Student: The target is a bacterial HPt domain-containing protein, with this sequence: MITVDKLNTFGANTAEGLARCFGNEALYLKLVATIPGEGNFDKLKDSIAAKDKKNAFEAAHALKGVLGNLSLTPIYTPVAEITELLRSETDMDYKSLLGTILEKKDELSRLCAD

The starting binder is an antibody Fv, numbered sequentially along each chain: VH: EVQLQQSGPELVKPGASVKMSCKASGYNSTFYFMHWVKQKPGQGLEWIGYILMLFDETKYNEKFKGKATLTSDKSSSTAYMELSSLTSEDSAVYYCARFNDHGYWGQGTLVTVSA VL: DIVMTQSPATLSVTPGDRVSLSCRASQSIGNKLHWYRQKSHESPRLLIKYASTLASGIPSRFSGSGSGSDFTLSINSVEPEDVGVYYCQNLYTSVLTFGSGTKLEIK

The predicted pose of the binder on its target:
Amino acid sequence: MITVDKLNTFGANTAEGLARCFGNEALYLKLVATIPGEGNFDKLKDSIAAKDKKNAFEAAHALKGVLGNLSLTPIYTPVAEITELLRSETDMDYKSLLGTILEKKDELSRLCAD
Amino acid sequence: EVQLQQSGPELVKPGASVKMSCKASGYNSTFYFMHWVKQKPGQGLEWIGYILMLFDETKYNEKFKGKATLTSDKSSSTAYMELSSLTSEDSAVYYCARFNDHGYWGQGTLVTVSA
Amino acid sequence: DIVMTQSPATLSVTPGDRVSLSCRASQSIGNKLHWYRQKSHESPRLLIKYASTLASGIPSRFSGSGSGSDFTLSINSVEPEDVGVYYCQNLYTSVLTFGSGTKLEIK
């Protein structure tokens, strides 16, 4: 079961996330627990593999919004970076940045499965 | 761009019900609380309650329990409020809103209860 | 429920004046307070978030201060467009409450 303390150790800004949930800790934690299963992680991965920058941007941008709302900083930061690179259609290899995103998502997934 | 688009004005009779809508666009609205606020003509703002669309989780101001019912349709990103057993005291502008970092408000739905 | 008390109820000023609007919470709410301005026939507009942070697109003549139970909205040089009703809002608990408002008028 995920806790506020575990999320703080993970690097989330839980004070901000809780404020956006009006102090309702149970709802905040329930929202966080849905993030590992967010389909836009797979859409981002698949779109980058297909060199589809438009769909990759849409997936990254959607992820950035929900991660920011929940203050999941360790995942938010690399997602925000890849979002801006994709917005400008930067011609580069996205695999390393994607790997960082997926690793942090998997770390959160393990915390939620505890 | 985030927008909250509310349904048009309603002219209704006492004792009836009315259901109004608030369509969210521009981002993933299911992860955000949608609040409803009442404002009678020339008066202040009164919080009615919220819905969190992802879980259909609601919370009501005690004053509005039995008066207001909040629902949503996640697939259309639309929140609804139904007001029942209308009286003249329910004549007001009703706003939907998101209160966190950005303070987004709909344009308001005017409800007029008249015989 | 947390009661939000605003004062004064009405404030009449001359353009260029420095003004302060007060909001008091019936218990400590930390910094979980927003300020809005509502112009006639419009939706409220967020001015200050979390007691002291200026909202996006809001002129720097607006500022917020305070924490706990006593909060102040300041306008350092009032302009004619600032006419309206100012509301504070408690966001500390899941039962949200608004103050009764301060009406700002130009003399």
């Amino acid at each position: 079961m995920i806790t506020v303390d575990k999320l703080n150790t993970f690097g989330a800004n839980t004070a901000e996330g809780l404020a956006r949930c009006f102090g309702n800790e149970a709802l905040y934690l329930k929202l966080v627990a849905t993030i590992p299963g967010e389909g836009n992680f797979d859409k981002l991965k698949d779109s980058i593999a297909a060199k589809d920058k438009k769909n990759a941007f849409e997936a990254a941008h959607a992820l950035k919004g929900v991660l920011g709302n929940l203050s999941l900083t360790p995942i938010y930061t690399p997602v925000a970076e890849i979002t801006e690179l994709l917005r400008s259609e930067t011609d580069m290899d996205y695999k390393s940045l994607l790997g960082t995103i997926l690793e942090k998502k998997d770390e959160l997934s393990r915390l939620c499965a505890d | 761009e985030v927008q909250l688009q509310q349904s048009g004005p309603e002219l209704v009779k006492p004792g009836a019900s009315v259901k109004m809508s608030c369509k969210a666009s521009g981002y993933n609205s299911t992860f955000y609380f949608m609040h409803w606020v009442k404002q009678k003509p020339g008066q202040g703002l009164e919080w009615i309650g919220y819905i969190l669309m992802l879980f259909d989780e609601t919370k009501y101001n005690e004053k509005f329990k039995g008066k207001a019912t909040l629902t949503s349709d996640k697939s259309s990103s639309t929140a609804y409020m139904e007001l029942s057993s209308l009286t003249s005291e329910d004549s007001a502008v009703y706003y939907c809103a998101r209160f966190n970092d950005h303070g987004y408000w709909g344009q308001g739905t005017l409800v007029t209860v008249s015989a | 429920d947390i009661v939000m008390t605003q004062s004064p109820a009405t404030l009449s000023v001359t353009p260029g004046d420095r003004v302060s609007l007060s909001c008091r919470a019936s218990q400590s709410i930390g910094n979980k307070l927003h300020w809005y301005r509502q112009k006639s026939h419009e939706s409220p507009r967020l001015l200050i978030k979390y007691a002291s942070t200026l909202a996006s697109g809001i002129p720097s003549r607006f500022s917020g201060s305070g924490s706990g139970s006593d909060f102040t909205l300041s306008i350092n040089s009032v302009e004619p467009e600032d006419v309206g009703v100012y509301y504070c809002q408690n966001l500390y608990t899941s039962v949200l409450t608004f103050g009764s408002g301060t009406k700002l008028e130009i003399k």

Where do they meet?

Tutor: The site spans helical target residues Ala19 to Cys21, Leu27 to Ile35, and Gly65 to Asn69, along with a loop carrying Phe22. Heavy-chain Phe33, His35 and Phe99 and light-chain Leu91 and Leu96 surround that phenylalanine. Heavy-chain CDR-H1 and CDR-H2 lie against the helices, and heavy-chain Asp101 forms a salt bridge with target Arg20. All structures and binding outcomes here are computed, not measured.

Student: How would you characterise the impact of heavy-chain Y27W + F33M + Y50F on the bound state?

Tutor: It is predicted to be greatly destabilised. In the baseline, our best design so far, heavy-chain Phe33 rests against target Cys21, Phe22 and Leu27, while Tyr50 only grazes the target and Tyr27 makes no lasting contact. The variant has no reliable pose. Swapping a flat ring for flexible methionine is a plausible cause, though the mutations aren't separated.

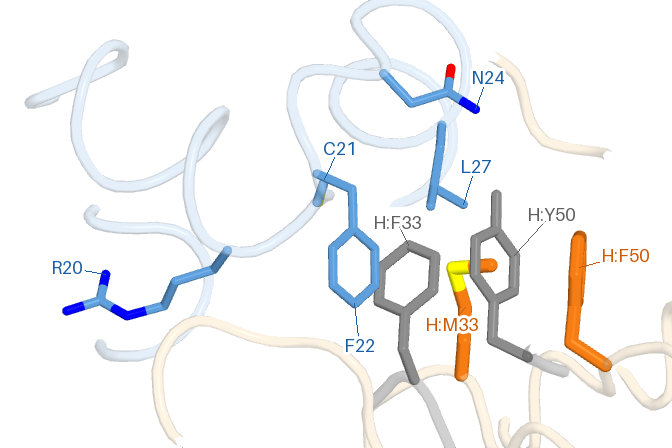
Heavy-chain F33M + Y50F near target Cys21, Phe22, Asn24 and Leu27, with old side chains gray, new ones orange and target residues blue. In every panel, a dashed line is a polar contact in that particular model; some don't hold up in repeat predictions, and the text doesn't count them.

Student: If the heavy-chain F55L + light-chain K32L + L96I variant were made, would it lose grip on the target?

Tutor: No, its predicted grip stays about the same, so the baseline stands. Heavy-chain Leu55 keeps target Lys30 and Leu31 but gives up Thr34. Light-chain Leu32 still meets target Ala19, and Ile96 still meets target Phe22. Heavy-chain Glu57 gains a salt bridge to target Lys30, so small gains and losses may cancel.

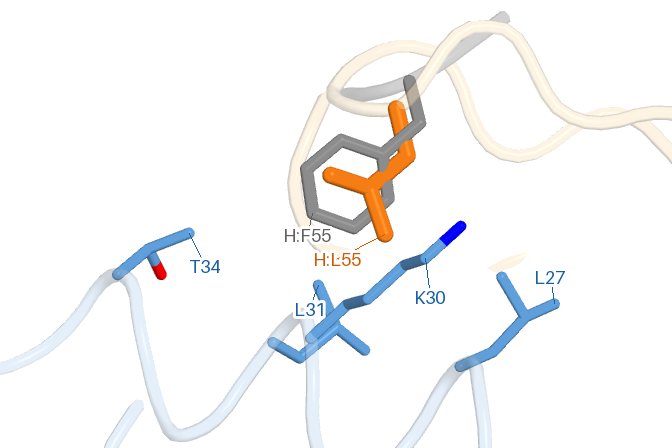
Heavy-chain F55L beside target Leu27, Lys30, Leu31 and Thr34.

Student: Describe the binding consequence of heavy-chain Y32H + N100G + light-chain A55M.

Tutor: Decline, as predicted. Heavy-chain Tyr32 hydrogen-bonds to the backbone of target Gly65. The shorter histidine loses that bond and makes one to Asn69, which both rings lie against. Heavy-chain Gly100 drops the contact with target Arg20, and light-chain position 55 stays clear of the target. The lost backbone bond may be the cost.

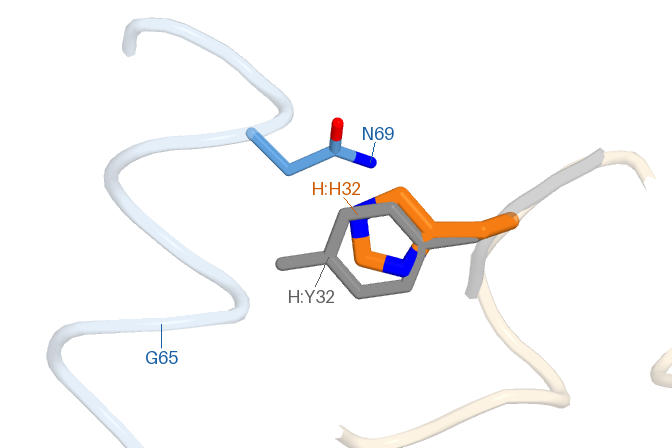
Heavy-chain Y32H with target Gly65 and Asn69.

Student: True or false: with heavy-chain F33D + light-chain L96M, the binder no longer binds as well as the baseline.

Tutor: True, it is predicted to bind far less well, and no trustworthy pose emerges. Both original side chains help enclose target Phe22. Burying aspartate in such a greasy spot would strip water from its charge, a likely penalty, although the methionine could contribute.

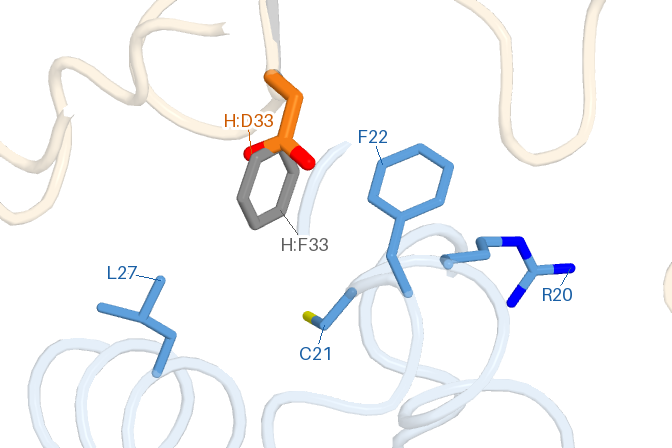
Heavy-chain F33D laid onto the earlier design's pose, near target Arg20, Cys21, Phe22 and Leu27.

Student: Does heavy-chain Y32L + F33W + light-chain T93M improve complementarity at the interface?

Tutor: No, predicted binding worsens sharply, leaving the pose uncertain. Heavy-chain Leu32 has no hydroxyl to offer target Gly65, and Trp33 may be too bulky beside target Phe22 and Leu27. Light-chain Thr93 only brushes the target to begin with. Smaller, charged and larger replacements for heavy-chain Phe33 now all accompany large losses, suggesting a snug fit, though none is tested alone.

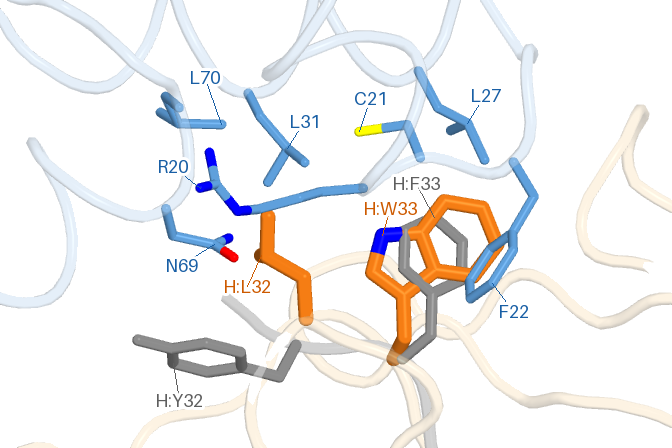
Heavy-chain Y32L + F33W laid onto the earlier design's pose, near target Phe22, Leu27, Leu31 and Asn69.

Student: Quick question: does heavy-chain F55V + light-chain L91S + L96F make it bind better?

Tutor: No, it is expected to bind much worse, with no dependable pose. Light-chain Leu91 and Leu96 both touch target Phe22, so serine could leave a gap there while phenylalanine crowds it. Heavy-chain Val55 may also be too short to cover target Lys30 and Leu31.

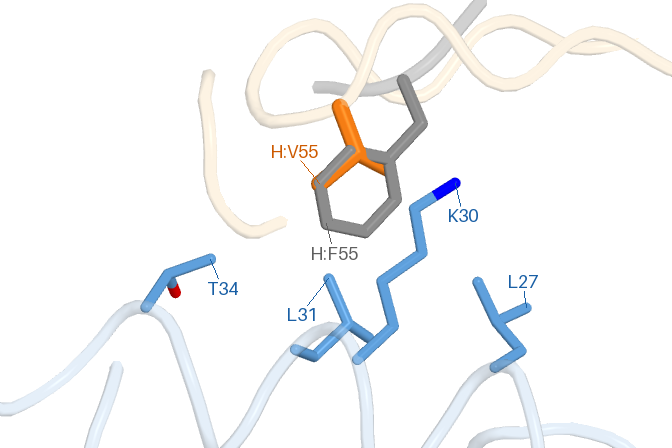
Heavy-chain F55V beside target Leu27, Lys30, Leu31 and Thr34.

Student: How would you characterise the impact of heavy-chain F31Y + N100G on the bound state?

Tutor: It is stabilised in the prediction, and this variant becomes the baseline. Heavy-chain Phe31 contacts target Leu31, Ile35 and Val66, with a backbone hydrogen bond to Asn69, whereas Tyr31 keeps only Val66. Heavy-chain Gly100 again lets go of target Arg20. These contacts don't explain the gain, and neither mutation can take sole credit. Still, N100G now looks a less likely cause of the earlier decline alongside Y32H.

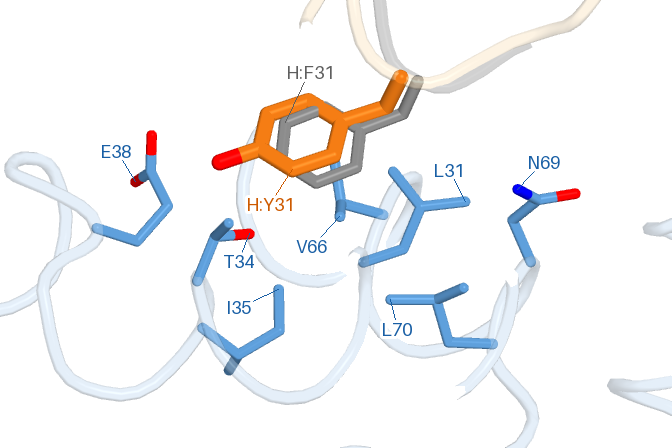
Heavy-chain F31Y among target Leu31, Ile35, Glu38, Val66 and Asn69.

Student: If the heavy-chain L54I variant were made, would it lose grip on the target?

Tutor: No, its modelled grip tightens, and we carry it forward. Leucine at this CDR-H2 position only skims target Leu31 and Thr34, while isoleucine settles against Thr34. As the sole mutation, it earns the credit. Isoleucine branches closer to the backbone, which probably places its nonpolar surface better against the threonine.

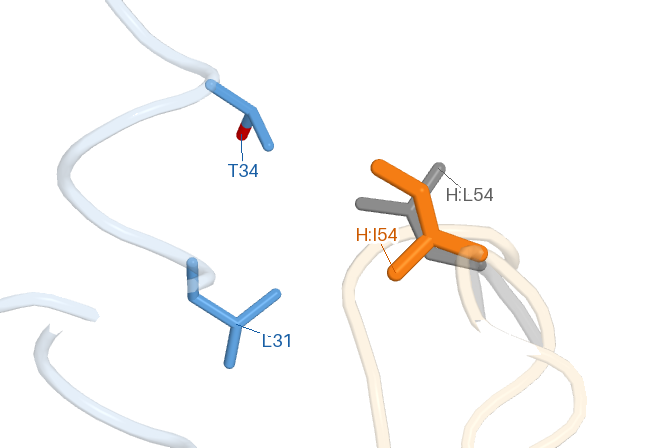
Heavy-chain L54I next to target Leu31 and Thr34.

Student: What is the binding consequence of heavy-chain F55L + T58I + light-chain S94T?

Tutor: Improvement, by prediction, so all three join the baseline. Heavy-chain Leu55 holds target Lys30 and Leu31 without Thr34, and position 58 has no stable contact before or after. Light-chain Thr94 trades serine's backbone hydrogen bond with target Phe22 for packing against Asn24. Meanwhile, heavy-chain Tyr31 picks up target Ile35, and heavy-chain Tyr32 both touches target Val66 and hydrogen-bonds to its backbone. Better seating of CDR-H1 may explain the gain, but which mutation causes it is unresolved.

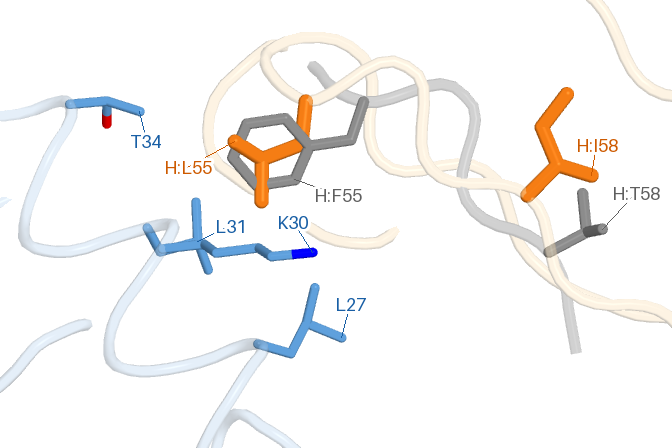
Heavy-chain F55L + T58I with target Leu27, Lys30, Leu31 and Thr34.

Student: True or false: with heavy-chain L52W, the binder no longer binds as well as the baseline.

Tutor: True, predicted binding falls steeply and no convincing pose remains. Heavy-chain Leu52 nestles against target Leu27 and Leu31. Tryptophan is also hydrophobic, but its large, rigid ring probably cannot fit against that helix. This mutation alone accounts for the loss.

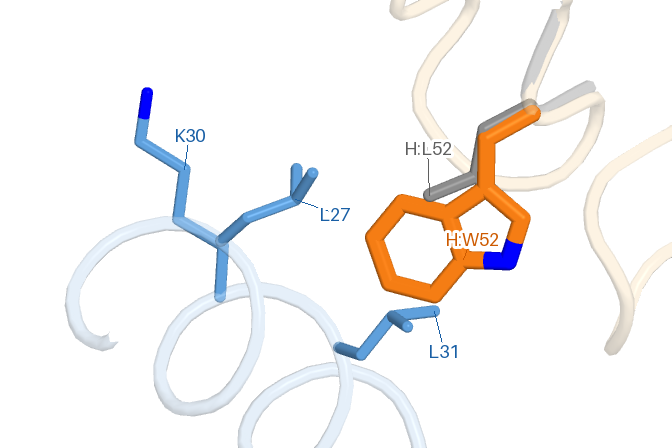
Heavy-chain L52W laid onto the earlier design's pose, facing target Leu27, Lys30 and Leu31.

Student: Does heavy-chain E57D + light-chain K32L + A55M improve complementarity?

Tutor: No, computed binding worsens. Heavy-chain Asp57 touches target Leu27 as glutamate does, but brings its charge with less nonpolar chain to lay against it. Light-chain Leu32 now only grazes target Ala19, and Met55 stays out of contact. Light-chain Thr94 also loses target Asn24. Any of these small changes might matter.

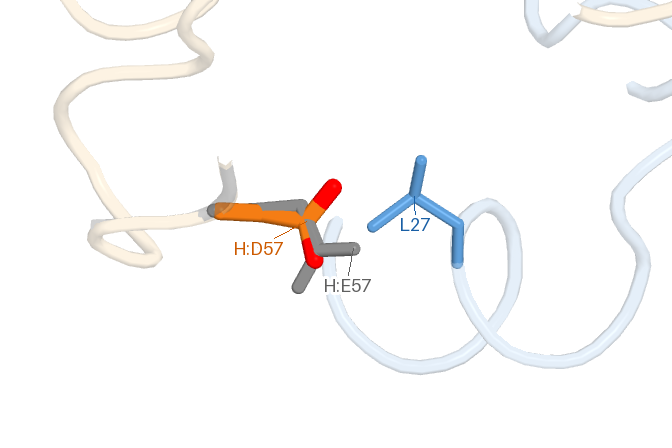
Heavy-chain E57D beside target Leu27.

Student: Does heavy-chain E57D + light-chain K32L + L96I make it bind better?

Tutor: No, it is predicted to bind worse. Heavy-chain Asp57 keeps target Leu27, and light-chain Leu32 again has little hold on target Ala19. Light-chain Ile96 retains target Phe22, which light-chain Thr94 now touches too. Suspicion falls on the pair shared with the previous variant, E57D + K32L.

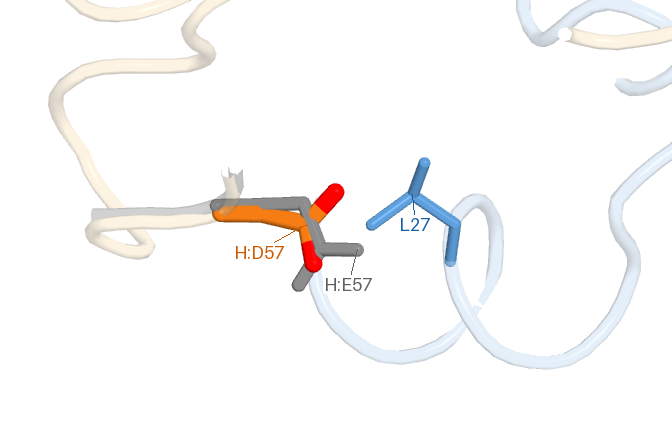
Heavy-chain E57D with target Leu27.

Student: How would you characterise the impact of heavy-chain N28D + Y31F + light-chain Y92E on the bound state?

Tutor: It is strongly destabilised in the model. In the baseline, heavy-chain Asn28 hydrogen-bonds to target Glu38, and heavy-chain Tyr31 lies against target Ile35, Glu38 and Val66. Asp28 loses that bond and only brushes Val66, plausibly because the two acids repel. Phe31 leaves Glu38 and adds target Leu31 and Leu70, while heavy-chain Tyr32 loses its hold on Val66. Light-chain position 92 skims target Phe22 and Gly23 either way. The extra hydrophobic contact apparently doesn't make up for the losses, though no mutation is isolated.

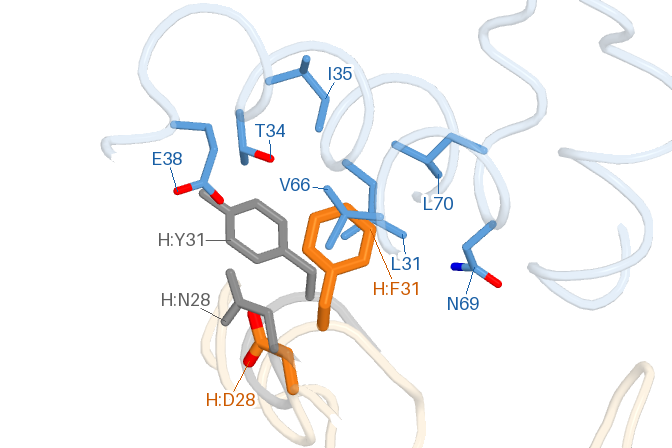
Heavy-chain N28D + Y31F near target Leu31, Ile35, Glu38, Val66 and Leu70.

Student: If the heavy-chain E57D + light-chain K32L variant were made, would it lose grip?

Tutor: Yes, its predicted grip loosens. Heavy-chain Asp57 still meets target Leu27 and light-chain Leu32 meets target Ala19, so the contacts offer no explanation. The pair is enough for a decline. Since K32L appears in an earlier neutral variant, E57D is the likelier cause, but that comparison involves another baseline and other mutations.

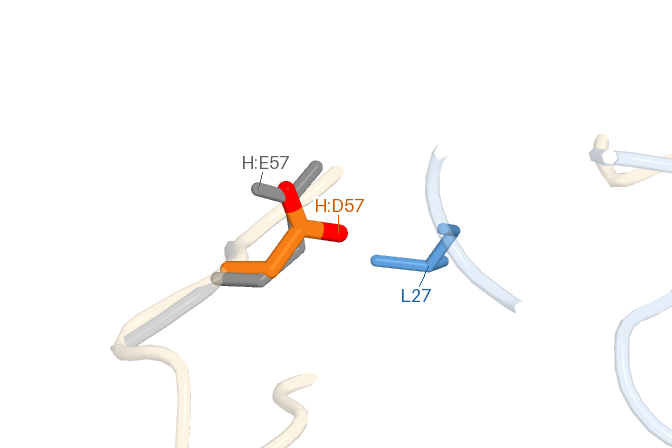
Heavy-chain E57D against target Leu27.

Student: Describe the binding consequence of light-chain S52T.

Tutor: None, or very little, in the prediction. Neither serine nor threonine at this CDR-L2 position makes lasting contact with the target, so the added methyl group presumably has nothing to engage. The baseline stays.

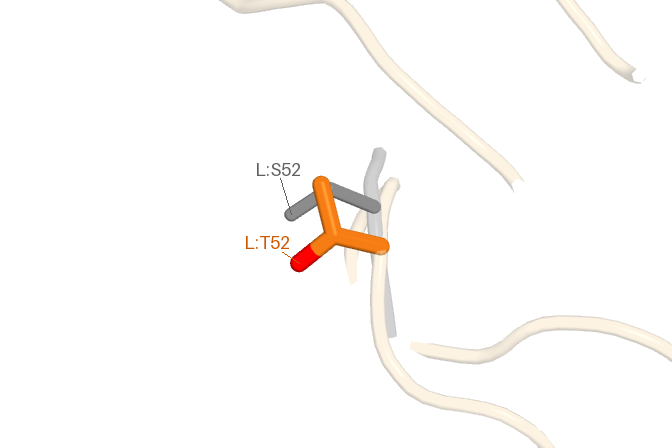
Light-chain S52T, with no target residue close enough to be drawn.

Student: Which design comes out best overall?

Tutor: The one carrying heavy-chain F31Y + L54I + F55L + T58I + N100G + light-chain S94T. It is predicted to bind far better than the start, with a confidently modelled interface. Its sequence is: VH: EVQLQQSGPELVKPGASVKMSCKASGYNSTYYFMHWVKQKPGQGLEWIGYILMILDEIKYNEKFKGKATLTSDKSSSTAYMELSSLTSEDSAVYYCARFGDHGYWGQGTLVTVSA VL: DIVMTQSPATLSVTPGDRVSLSCRASQSIGNKLHWYRQKSHESPRLLIKYASTLASGIPSRFSGSGSGSDFTLSINSVEPEDVGVYYCQNLYTTVLTFGSGTKLEIK

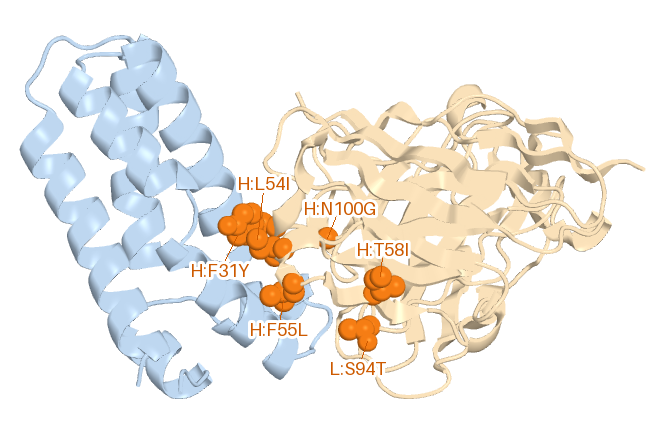
The whole final complex, with the target pale blue, the binder pale orange and side chains that differ from the start as orange spheres.

Student: So what does this target want from a binder?

Tutor: The predictions favor a close-fitting, largely nonpolar pocket for target Phe22, built from heavy-chain Phe33, His35 and Phe99 and light-chain Leu91 and Leu96. Along the helix from target Leu27 to Thr34, they favor medium aliphatic side chains: heavy-chain Leu52, Ile54 and Leu55.

Around that core, the best design offers heavy-chain Tyr32 to the backbone of target Gly65 and Val66, heavy-chain Asn28 and Tyr31 to target Glu38, and heavy-chain Asp101 to target Arg20.

The predictions argue most directly against tryptophan at heavy-chain position 52. From combined mutations, they also discourage replacing heavy-chain Phe33 or Tyr32, reshaping the pocket drastically, placing an acid near target Glu38, and shortening heavy-chain Glu57 while replacing light-chain Lys32.